Antibody Fv mutations against kiwifruit lipid-transfer protein 2

Target, non-specific lipid-transfer protein 2 of Actinidia deliciosa: TVSCGQVDTALTPCLTYLTKGGTPSTQCCSGVRSLKSMTGTKVPDRQAACNCLKQAAARYQGIKDAAAALSQKCGVQLSVPISRSTDCSKIS

Starting Fv: VH: EVQLVQSGAEVKKPGSSVKVSCKASGYTSDKYLTSWVRQAPGQGLEWMGEIFPILDAIYYAQKFQGRVTITADESTSTAYMELSSLRSEDTAVYYCARWYLDPIYDGIYWGQGTLVTVSS VL: NFMLTQPHSVSESPGKTVTISCTRSSGSIGSNGVQWYQQRPGSAPTTVIYRNSIRQSGVPDRFSGSIDSSSNSASLTISGLKTEDEADYYCQSYDSDLGSDVFGGGTKLTVL

Predicted starting complex, target first:
């Protein structure tokens, strides 16, 4: 099962972007691709990851949803958004 | 409470080097960066560079590239800034600032400053 | 790269509201987070606002931060002004192209 520790590790290379804004680095976007791998197979894994990603997104609300924009800026399609407003009970 | 304690004031001759330390206490997170900022007498704040220890990433302001070296020792929670080839215009108070990306210690915390005086 | 421009000084009476501006010369103010620092005479800076509008722990709620895309600026607003608020205030943001932090020139707030 996906843990919030695994999610945090995947997002660690994104620290500059998450704290200061701008454009995510290549290492940051590799971390986002790792999130896709973690969330891609089973509903319980996607729901667990969703809750962790929701918490991560809430930390960065002061920089125009920097965490929420990661998938789009990295060109990675995630089955679970990085957004504090996601209803994780509805992830299929 | 996060506290940053810097090494004491130094008087240096032109052409020498200075190494300032910045020790953090009161936290357990490894999700942080340490930034170095200086302030010449009567002047504003000037960024010098920063280190992200967990990423093994170091960035320097272009003005100081080649003269500044920033390092960290994670076992002691201490960052260091070394400025070489000192000139009189390097006389300033040198500050460290620690940026946390952690739900418990989120925020930006400053050291007390280290006065470095460069005189003949 | 860009510059952040602040007024050199502002003044206002106790109990009133003051706003300190921070205008970004190129690129969007909203691209990178804006921080605000307070520095009392003879003291180290302390953080008031980070990431545009988040107050540092321990900072009174009479301090607030905002950004305005139409004027390409950030603002620090201090309501219920107290004499202890007399200090220099610096804005700061990040230049993604240079990988560098950028500081404004600072604003001296005088409380009459």
């Amino acid at each position: 099962t996906v843990s919030c520790g695994q999610v945090d590790t995947a997002l660690t290379p994104c620290l500059t972007y998450l704290t200061k804004g701008g454009t995510p680095s290549t290492q940051c976007c590799s971390g986002v691709r790792s999130l896709k791998s973690m969330t891609g197979t089973k509903v319980p894994d996607r729901q667990a990851a969703c809750n962790c990603l929701k918490q991560a997104a809430a930390r960065y609300q002061g920089i125009k949803d920097a965490a929420a924009a990661l998938s789009q800026k990295c060109g990675v399609q995630l089955s679970v958004p990085i957004s504090r407003s996601t209803d994780c009970s509805k992830i299929s | 409470e996060v506290q940053l304690v810097q090494s004491g004031a130094e008087v240096k001759k032109p052409g020498s080097s200075v190494k300032v330390s910045c020790k953090a206490s009161g936290y357990t997170s490894d999700k942080y960066l340490t930034s170095w900022v200086r302030q010449a007498p009567g002047q504003g704040l000037e960024w010098m560079g920063e280190i992200f220890p967990i990423l093994d990433a170091i960035y320097y302001a272009q003005k100081f590239q080649g003269r500044v070296t920033i390092t960290a020792d994670e076992s002691t929670s201490t960052a260091y800034m070394e400025l070489s080839s000192l000139r009189s215009e390097d006389t300033a108070v040198y500050y460290c600032a620690r940026w946390y990306l952690d739900p418990i210690y989120d925020g930006i915390y400053w050291g007390q400053g280290t006065l470095v005086t460069v005189s003949s | 790269n860009f510059m952040l421009t602040q007024p050199h000084s502002v003044s206002e009476s106790p109990g009133k509201t003051v706003t300190i501006s921070c205008t970004r010369s190129s690129g969007s103010i909203g691209s990178n987070g804006v921080q605000w620092y307070q520095q009392r005479p003879g003291s180290a800076p302390t953080t008031v606002i980070y990431r545009n509008s988040i107050r540092q722990s321990g900072v009174p709620d009479r301090f607030s931060g905002s950004i305005d895309s139409s004027s390409n600026s950030a603002s620090l607003t201090i309501s219920g002004l107290k004499t202890e608020d007399e200090a220099d205030y610096y804005c700061q943001s990040y230049d993604s192209d240079l990988g560098s932090d950028v500081f404004g020139g600072g604003t001296k707030l005088t409380v009459l």

Every structure and binding outcome described here came from computational prediction, not measurement. Residues were numbered sequentially along each chain.

The site spanned two helical stretches of the target and the loops following them. Target Lys20 formed salt bridges with heavy-chain Glu50 and light-chain Asp101 and lay against heavy-chain Trp99 and light-chain Tyr94. Heavy-chain Ile54 and Leu55 covered target Thr12, while CDR-H3 reached target Arg59 and Tyr60. Each mutant was made from and compared with the reference, the best design so far, initially the starting Fv.

Mutant 1. With threonine in place of heavy-chain Leu33, methionine in place of light-chain Gly33 and asparagine in place of light-chain Ser96, predicted binding stayed about the same. The methionine kept glycine's backbone hydrogen bond to target Lys20 and added packing against it, and the asparagine met target Gly22. However, the threonine made no lasting contact and heavy-chain Trp99 left target Lys20, so gains and losses may have cancelled. The reference was unchanged.

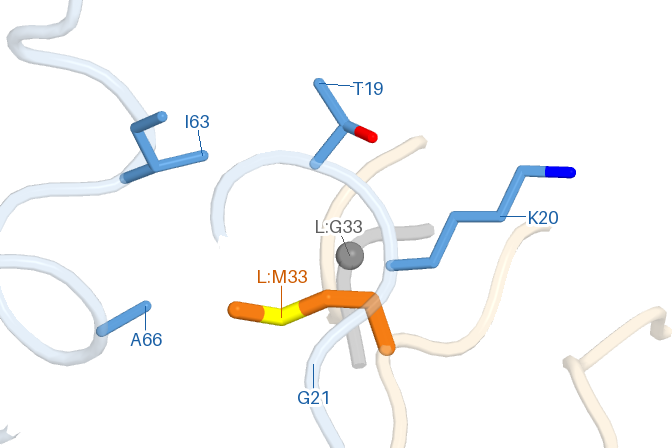
Methionine in place of light-chain Gly33 near target Thr19, Lys20 and Gly21, with the old side chain gray, the new one orange and target residues blue. Each close-up shows one of several predicted models, with close polar atoms joined by dashes; the discussion ignores those that don't recur across predictions.

Mutant 2. For glutamate in place of heavy-chain Lys31, aspartate in place of heavy-chain Trp99 and arginine in place of heavy-chain Pro103, the prediction was reduced binding. The glutamate formed a salt bridge with target Arg59, and the arginine hydrogen-bonded to the backbone of target Ala58 and Arg59. The aspartate, though, lost tryptophan's packing against target Lys20. That loss may have outweighed the new polar contacts, although no mutation was isolated. None was kept.

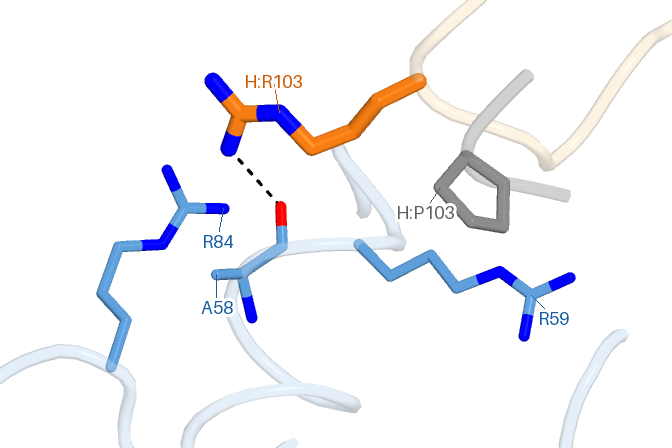
Arginine in place of heavy-chain Pro103, with target Ala58, Arg59 and Arg84.

Mutant 3. Given arginine in place of heavy-chain Lys31, valine in place of heavy-chain Leu101 and phenylalanine in place of light-chain Gly33, the complex was predicted to form more readily. The phenylalanine retained the backbone hydrogen bond to target Lys20 and lay across target Thr19, Lys20 and Gly21, while light-chain Asn32 gained a hydrogen bond to the target Gly21 backbone. The valine kept leucine's partners, and the arginine rested against target Arg59 despite their like charges. A ring covering surface that glycine could not reach plausibly helped, but its share was not separated. This mutant became the reference.

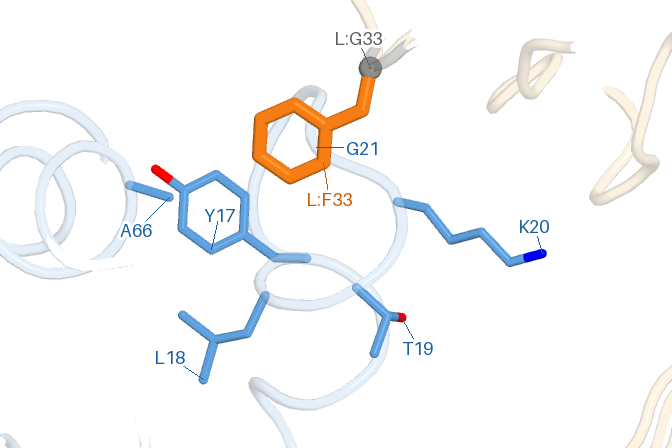
Phenylalanine in place of light-chain Gly33 near target Thr19, Lys20 and Gly21, with the old binder superimposed on the new pose.

Mutant 4. With phenylalanine in place of heavy-chain Arg31 and asparagine in place of both heavy-chain Val101 and light-chain Ile54, binding was predicted to weaken. Heavy-chain Asn101 hydrogen-bonded to target Thr19 and touched target Ile63, but gave up valine's packing with target Leu15 and Tyr60. A polar amide probably suited this largely nonpolar patch poorly. The phenylalanine stayed against target Arg59, while light-chain Asn54 lost contact with target Gly62. The reference stood.

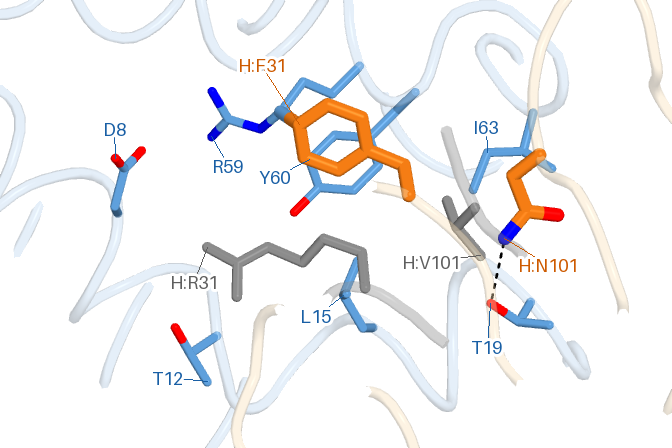
Asparagine in place of heavy-chain Val101 and phenylalanine in place of heavy-chain Arg31, with target Leu15, Thr19, Arg59 and Tyr60.

Mutant 5. For leucine in place of Arg31, tyrosine in place of Phe52 and arginine in place of Pro103, all heavy-chain mutations, the prediction was essentially unaltered binding. The leucine lay against target Arg59 and Tyr60, and the tyrosine kept phenylalanine's contacts with target Leu15 and Thr16. The arginine made a backbone hydrogen bond with target Arg59 but approached the positive target Arg84, and heavy-chain Val101 lost target Tyr60. The mutations were not carried forward.

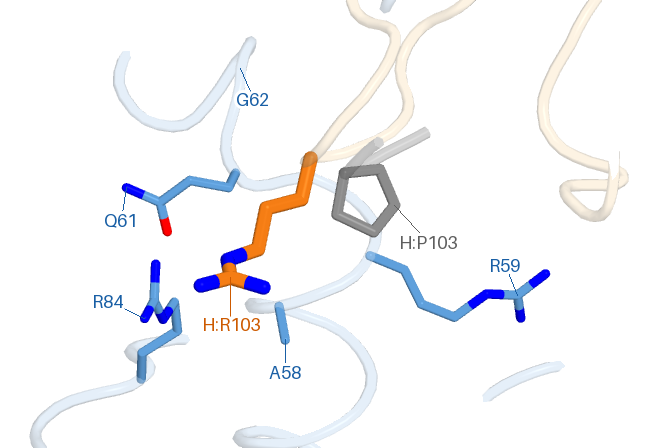
Arginine in place of heavy-chain Pro103, with target Ala58, Arg59, Gln61 and Arg84.

Mutant 6. Given leucine in place of heavy-chain Val101, the complex was predicted to form slightly more readily. Valine had touched target Leu15, Thr19 and Tyr60, whereas the restored leucine touched target Tyr60 and Ile63. Heavy-chain Trp99 also gained target Thr19, and light-chain Tyr94 gained target Thr16. The longer nonpolar side chain apparently fitted a little better, and this mutant became the reference.

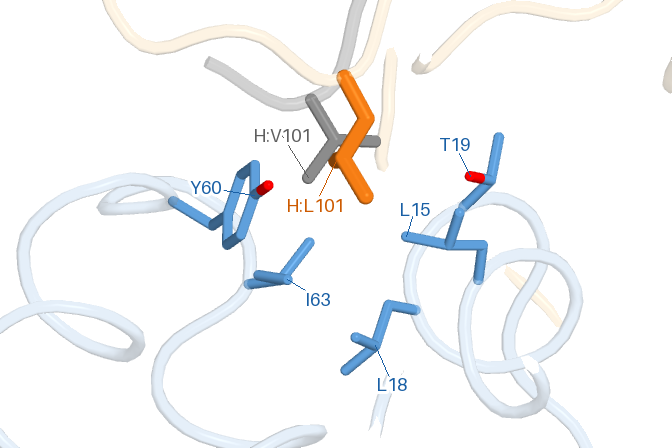
Leucine in place of heavy-chain Val101, with target Leu15, Thr19, Tyr60 and Ile63.

Mutant 7. With tyrosine in place of light-chain Arg51, binding was predicted to weaken. The tyrosine kept arginine's contact with target Ile63 and added target Gly62. The heavy chain also gained packing, although light-chain Tyr94 lost target Thr16. These contacts did not clearly explain the decline. Arginine was retained.

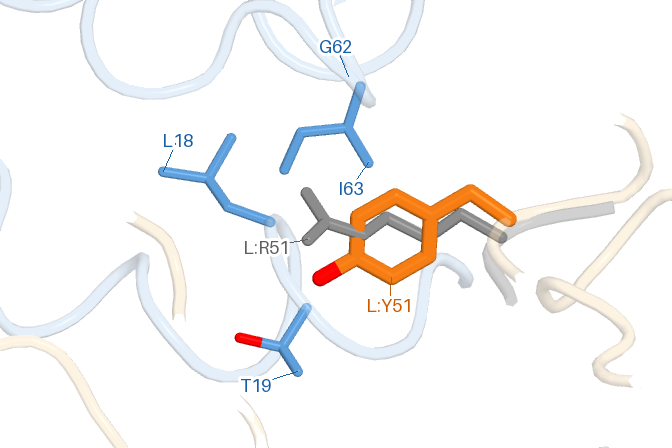
Tyrosine in place of light-chain Arg51, with target Gly62 and Ile63.

Mutant 8. For lysine in place of heavy-chain Trp99, tryptophan in place of heavy-chain Leu101 and glutamine in place of light-chain Tyr94, the prediction was greatly reduced binding. The Fv could not be placed reliably on the target, so the new contacts were unknown. The mutations removed two rings that had flanked target Lys20, put a positive charge where one had been, and added bulk where leucine had met target Tyr60 and Ile63. Any of these could have been responsible, and all were discarded.

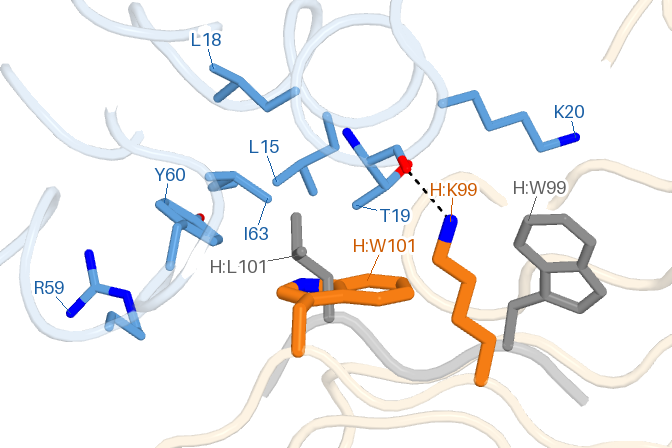
Tryptophan in place of heavy-chain Leu101 and lysine in place of heavy-chain Trp99, with target Thr19, Lys20, Tyr60 and Ile63.

Mutant 9. Given glutamate in place of Asp102, arginine in place of Pro103 and leucine in place of Ile104, all in the heavy chain, the complex was predicted to form about as readily. The glutamate packed against target Arg59, which aspartate had only grazed, and the arginine bonded to that residue's backbone. The leucine, like isoleucine, made no lasting contact. Light-chain packing on target Gly62 and Ile63 was lost, perhaps offsetting the gains. The reference was unchanged.

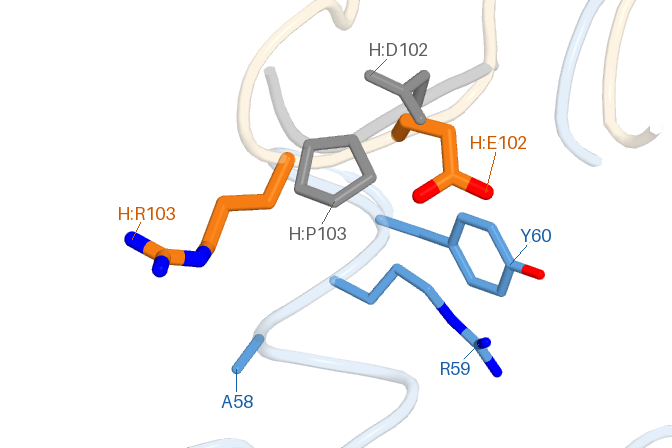
Arginine in place of heavy-chain Pro103 and glutamate in place of heavy-chain Asp102, with target Ala58, Arg59 and Tyr60.

Mutant 10. With glutamate in place of Asp102, arginine in place of Pro103 and histidine in place of Asp106, all in the heavy chain, binding was predicted to improve. The glutamate now formed a salt bridge with target Arg59. The arginine hydrogen-bonded to target Gln61 and to the backbone of target Ala58, Arg59 and Tyr60. The histidine rested on target Gln61, where aspartate had lacked a partner, and heavy-chain Arg31 gained a salt bridge with target Asp8. Comparison with mutant 9 suggested that histidine helped seat the loop, though the two also differed at heavy-chain position 104. This mutant became the reference.

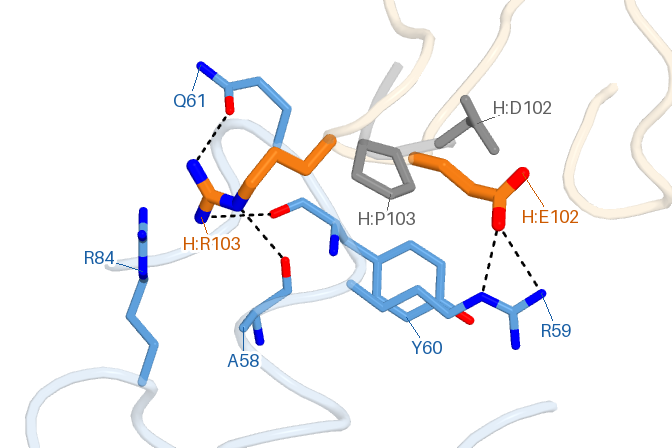
Arginine in place of heavy-chain Pro103 and glutamate in place of heavy-chain Asp102, with target Ala58, Arg59, Tyr60, Gln61 and Arg84.

Mutant 11. For glutamate in place of both heavy-chain Leu33 and light-chain Asp101, with isoleucine in place of heavy-chain Phe52, the prediction was greatly reduced binding. Both glutamates formed salt bridges with target Lys20, but that lysine already had two acidic partners, and a third may have crowded negative charge around it. The isoleucine only brushed target Leu15, on which the ring had rested, and heavy-chain Glu102 lost its salt bridge with target Arg59. The reference stood.

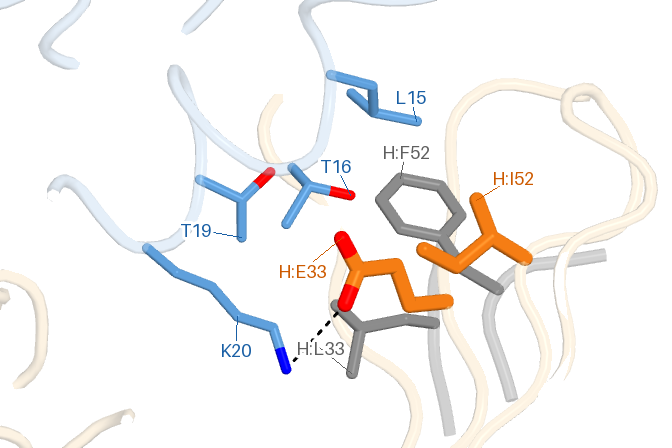
Glutamate in place of heavy-chain Leu33 and isoleucine in place of heavy-chain Phe52, with target Leu15, Thr16 and Lys20.

Mutant 12. Given leucine in place of heavy-chain Arg31, aspartate in place of heavy-chain His106 and glycine in place of light-chain Ser31, the complex was predicted to form less readily. The leucine still lay against target Arg59 and Tyr60, but could not make arginine's salt bridge to target Asp8 or hydrogen bond to target Tyr60. The aspartate lost histidine's contact with target Gln61. Because the glycine preserved the backbone hydrogen bond with target Gly22, the heavy-chain mutations seemed the likelier causes. None was kept.

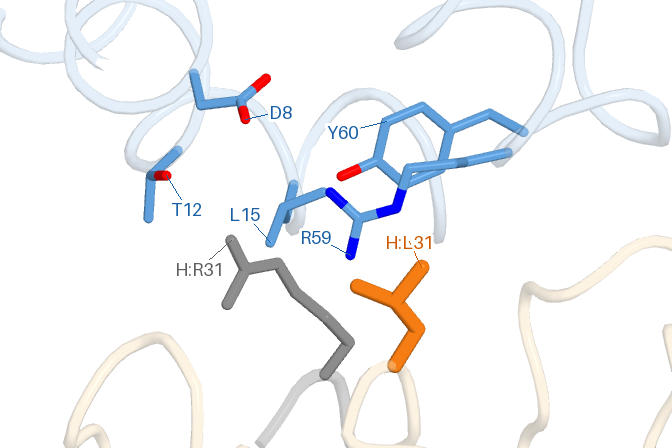
Leucine in place of heavy-chain Arg31, with target Asp8, Arg59 and Tyr60.

Mutant 13. With proline in place of heavy-chain Arg103, binding was predicted to weaken sharply. Proline touched target Ala58 and Arg59 but, lacking both a backbone NH and side-chain donors, made none of arginine's hydrogen bonds. Neighbouring bonds, from heavy-chain Arg31 to target Tyr60 and from heavy-chain Leu101 to target Gln61, also disappeared. This single mutation showed the arginine's importance in the reference, where it remained. Since mutants 2, 5 and 9 had carried it without improvement, its value probably depended on the surrounding residues.

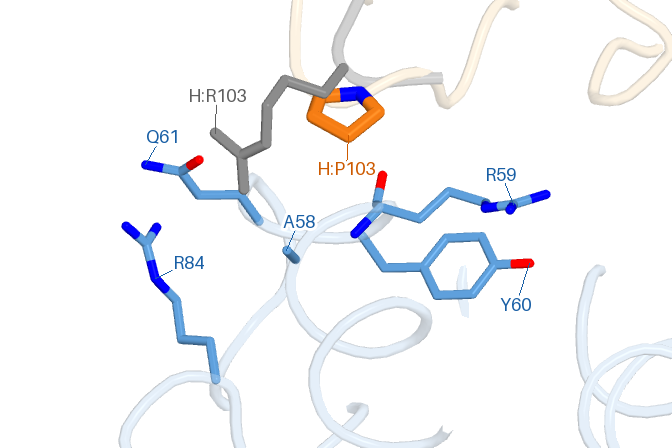
Proline in place of heavy-chain Arg103, with target Ala58, Arg59, Tyr60 and Gln61.

Mutant 14. For lysine in place of heavy-chain Leu101, isoleucine in place of heavy-chain Arg103 and glutamine in place of light-chain Asn32, the prediction was greatly reduced binding. No dependable model of the complex emerged, so only the former contacts offered clues. The lysine brought charge to a position that had packed against target Thr19 and Tyr60, and the isoleucine lacked arginine's side-chain donors. The longer glutamine may have disturbed hydrogen bonds to the backbone of target Lys20 and Gly21. The mutations were discarded.

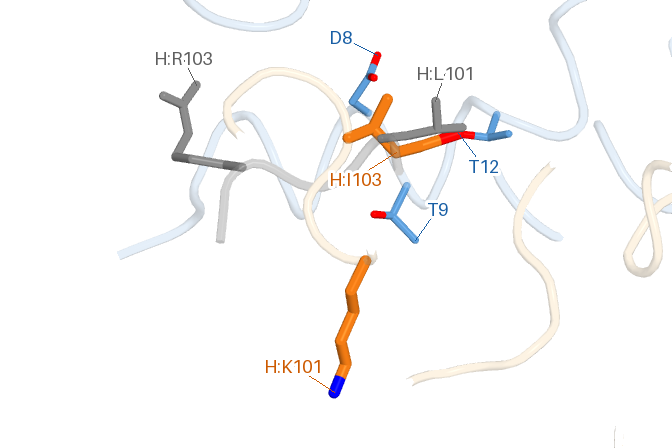
Isoleucine in place of heavy-chain Arg103 and lysine in place of heavy-chain Leu101, with target Asp8, Thr9 and Thr12 and the old binder superimposed on the new pose.

Mutant 10 was the best design overall, predicted to bind far better than the starting Fv, with moderate confidence in its modelled interface. It differed from the start by heavy-chain Arg31, Glu102, Arg103 and His106 and light-chain Phe33.

Final Fv: VH: EVQLVQSGAEVKKPGSSVKVSCKASGYTSDRYLTSWVRQAPGQGLEWMGEIFPILDAIYYAQKFQGRVTITADESTSTAYMELSSLRSEDTAVYYCARWYLERIYHGIYWGQGTLVTVSS VL: NFMLTQPHSVSESPGKTVTISCTRSSGSIGSNFVQWYQQRPGSAPTTVIYRNSIRQSGVPDRFSGSIDSSSNSASLTISGLKTEDEADYYCQSYDSDLGSDVFGGGTKLTVL

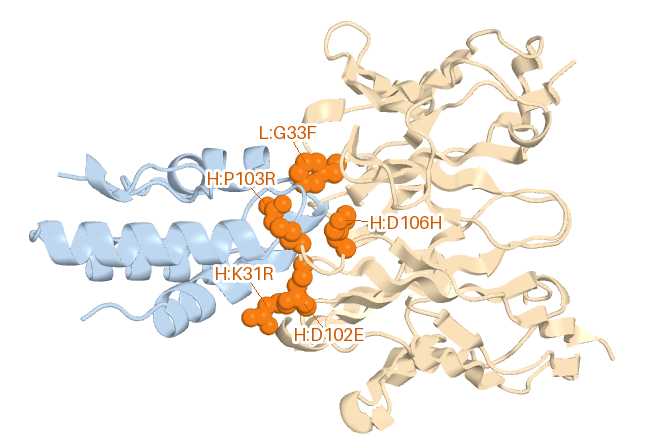
The whole final complex, with the target pale blue, the binder pale orange and side chains that differ from the start as orange spheres.

Around target Lys20, the predictions favored two acidic partners, heavy-chain Glu50 and light-chain Asp101, and aromatic cover from heavy-chain Trp99 and light-chain Phe33 and Tyr94. Light-chain Ser31 and Asn32 held the adjoining target backbone. Nonpolar heavy-chain Phe52, Ile54 and Leu55 covered target Thr12, Pro13 and Leu15. Leucine was slightly preferred to valine at heavy-chain position 101, and arginine was preferred to tyrosine at light-chain position 51.

Along target Ala58 to Gln61, the predictions favored hydrogen-bond donors from heavy-chain Arg103, accompanied by Glu102 and His106 in the same loop and by heavy-chain Arg31, which also reached target Asp8. They disfavored proline at heavy-chain position 103 once that network had formed. On the less direct evidence of combined mutations, they also disfavored polar, charged or very bulky residues at heavy-chain position 101, removal of the rings around target Lys20, and a third acid beside it.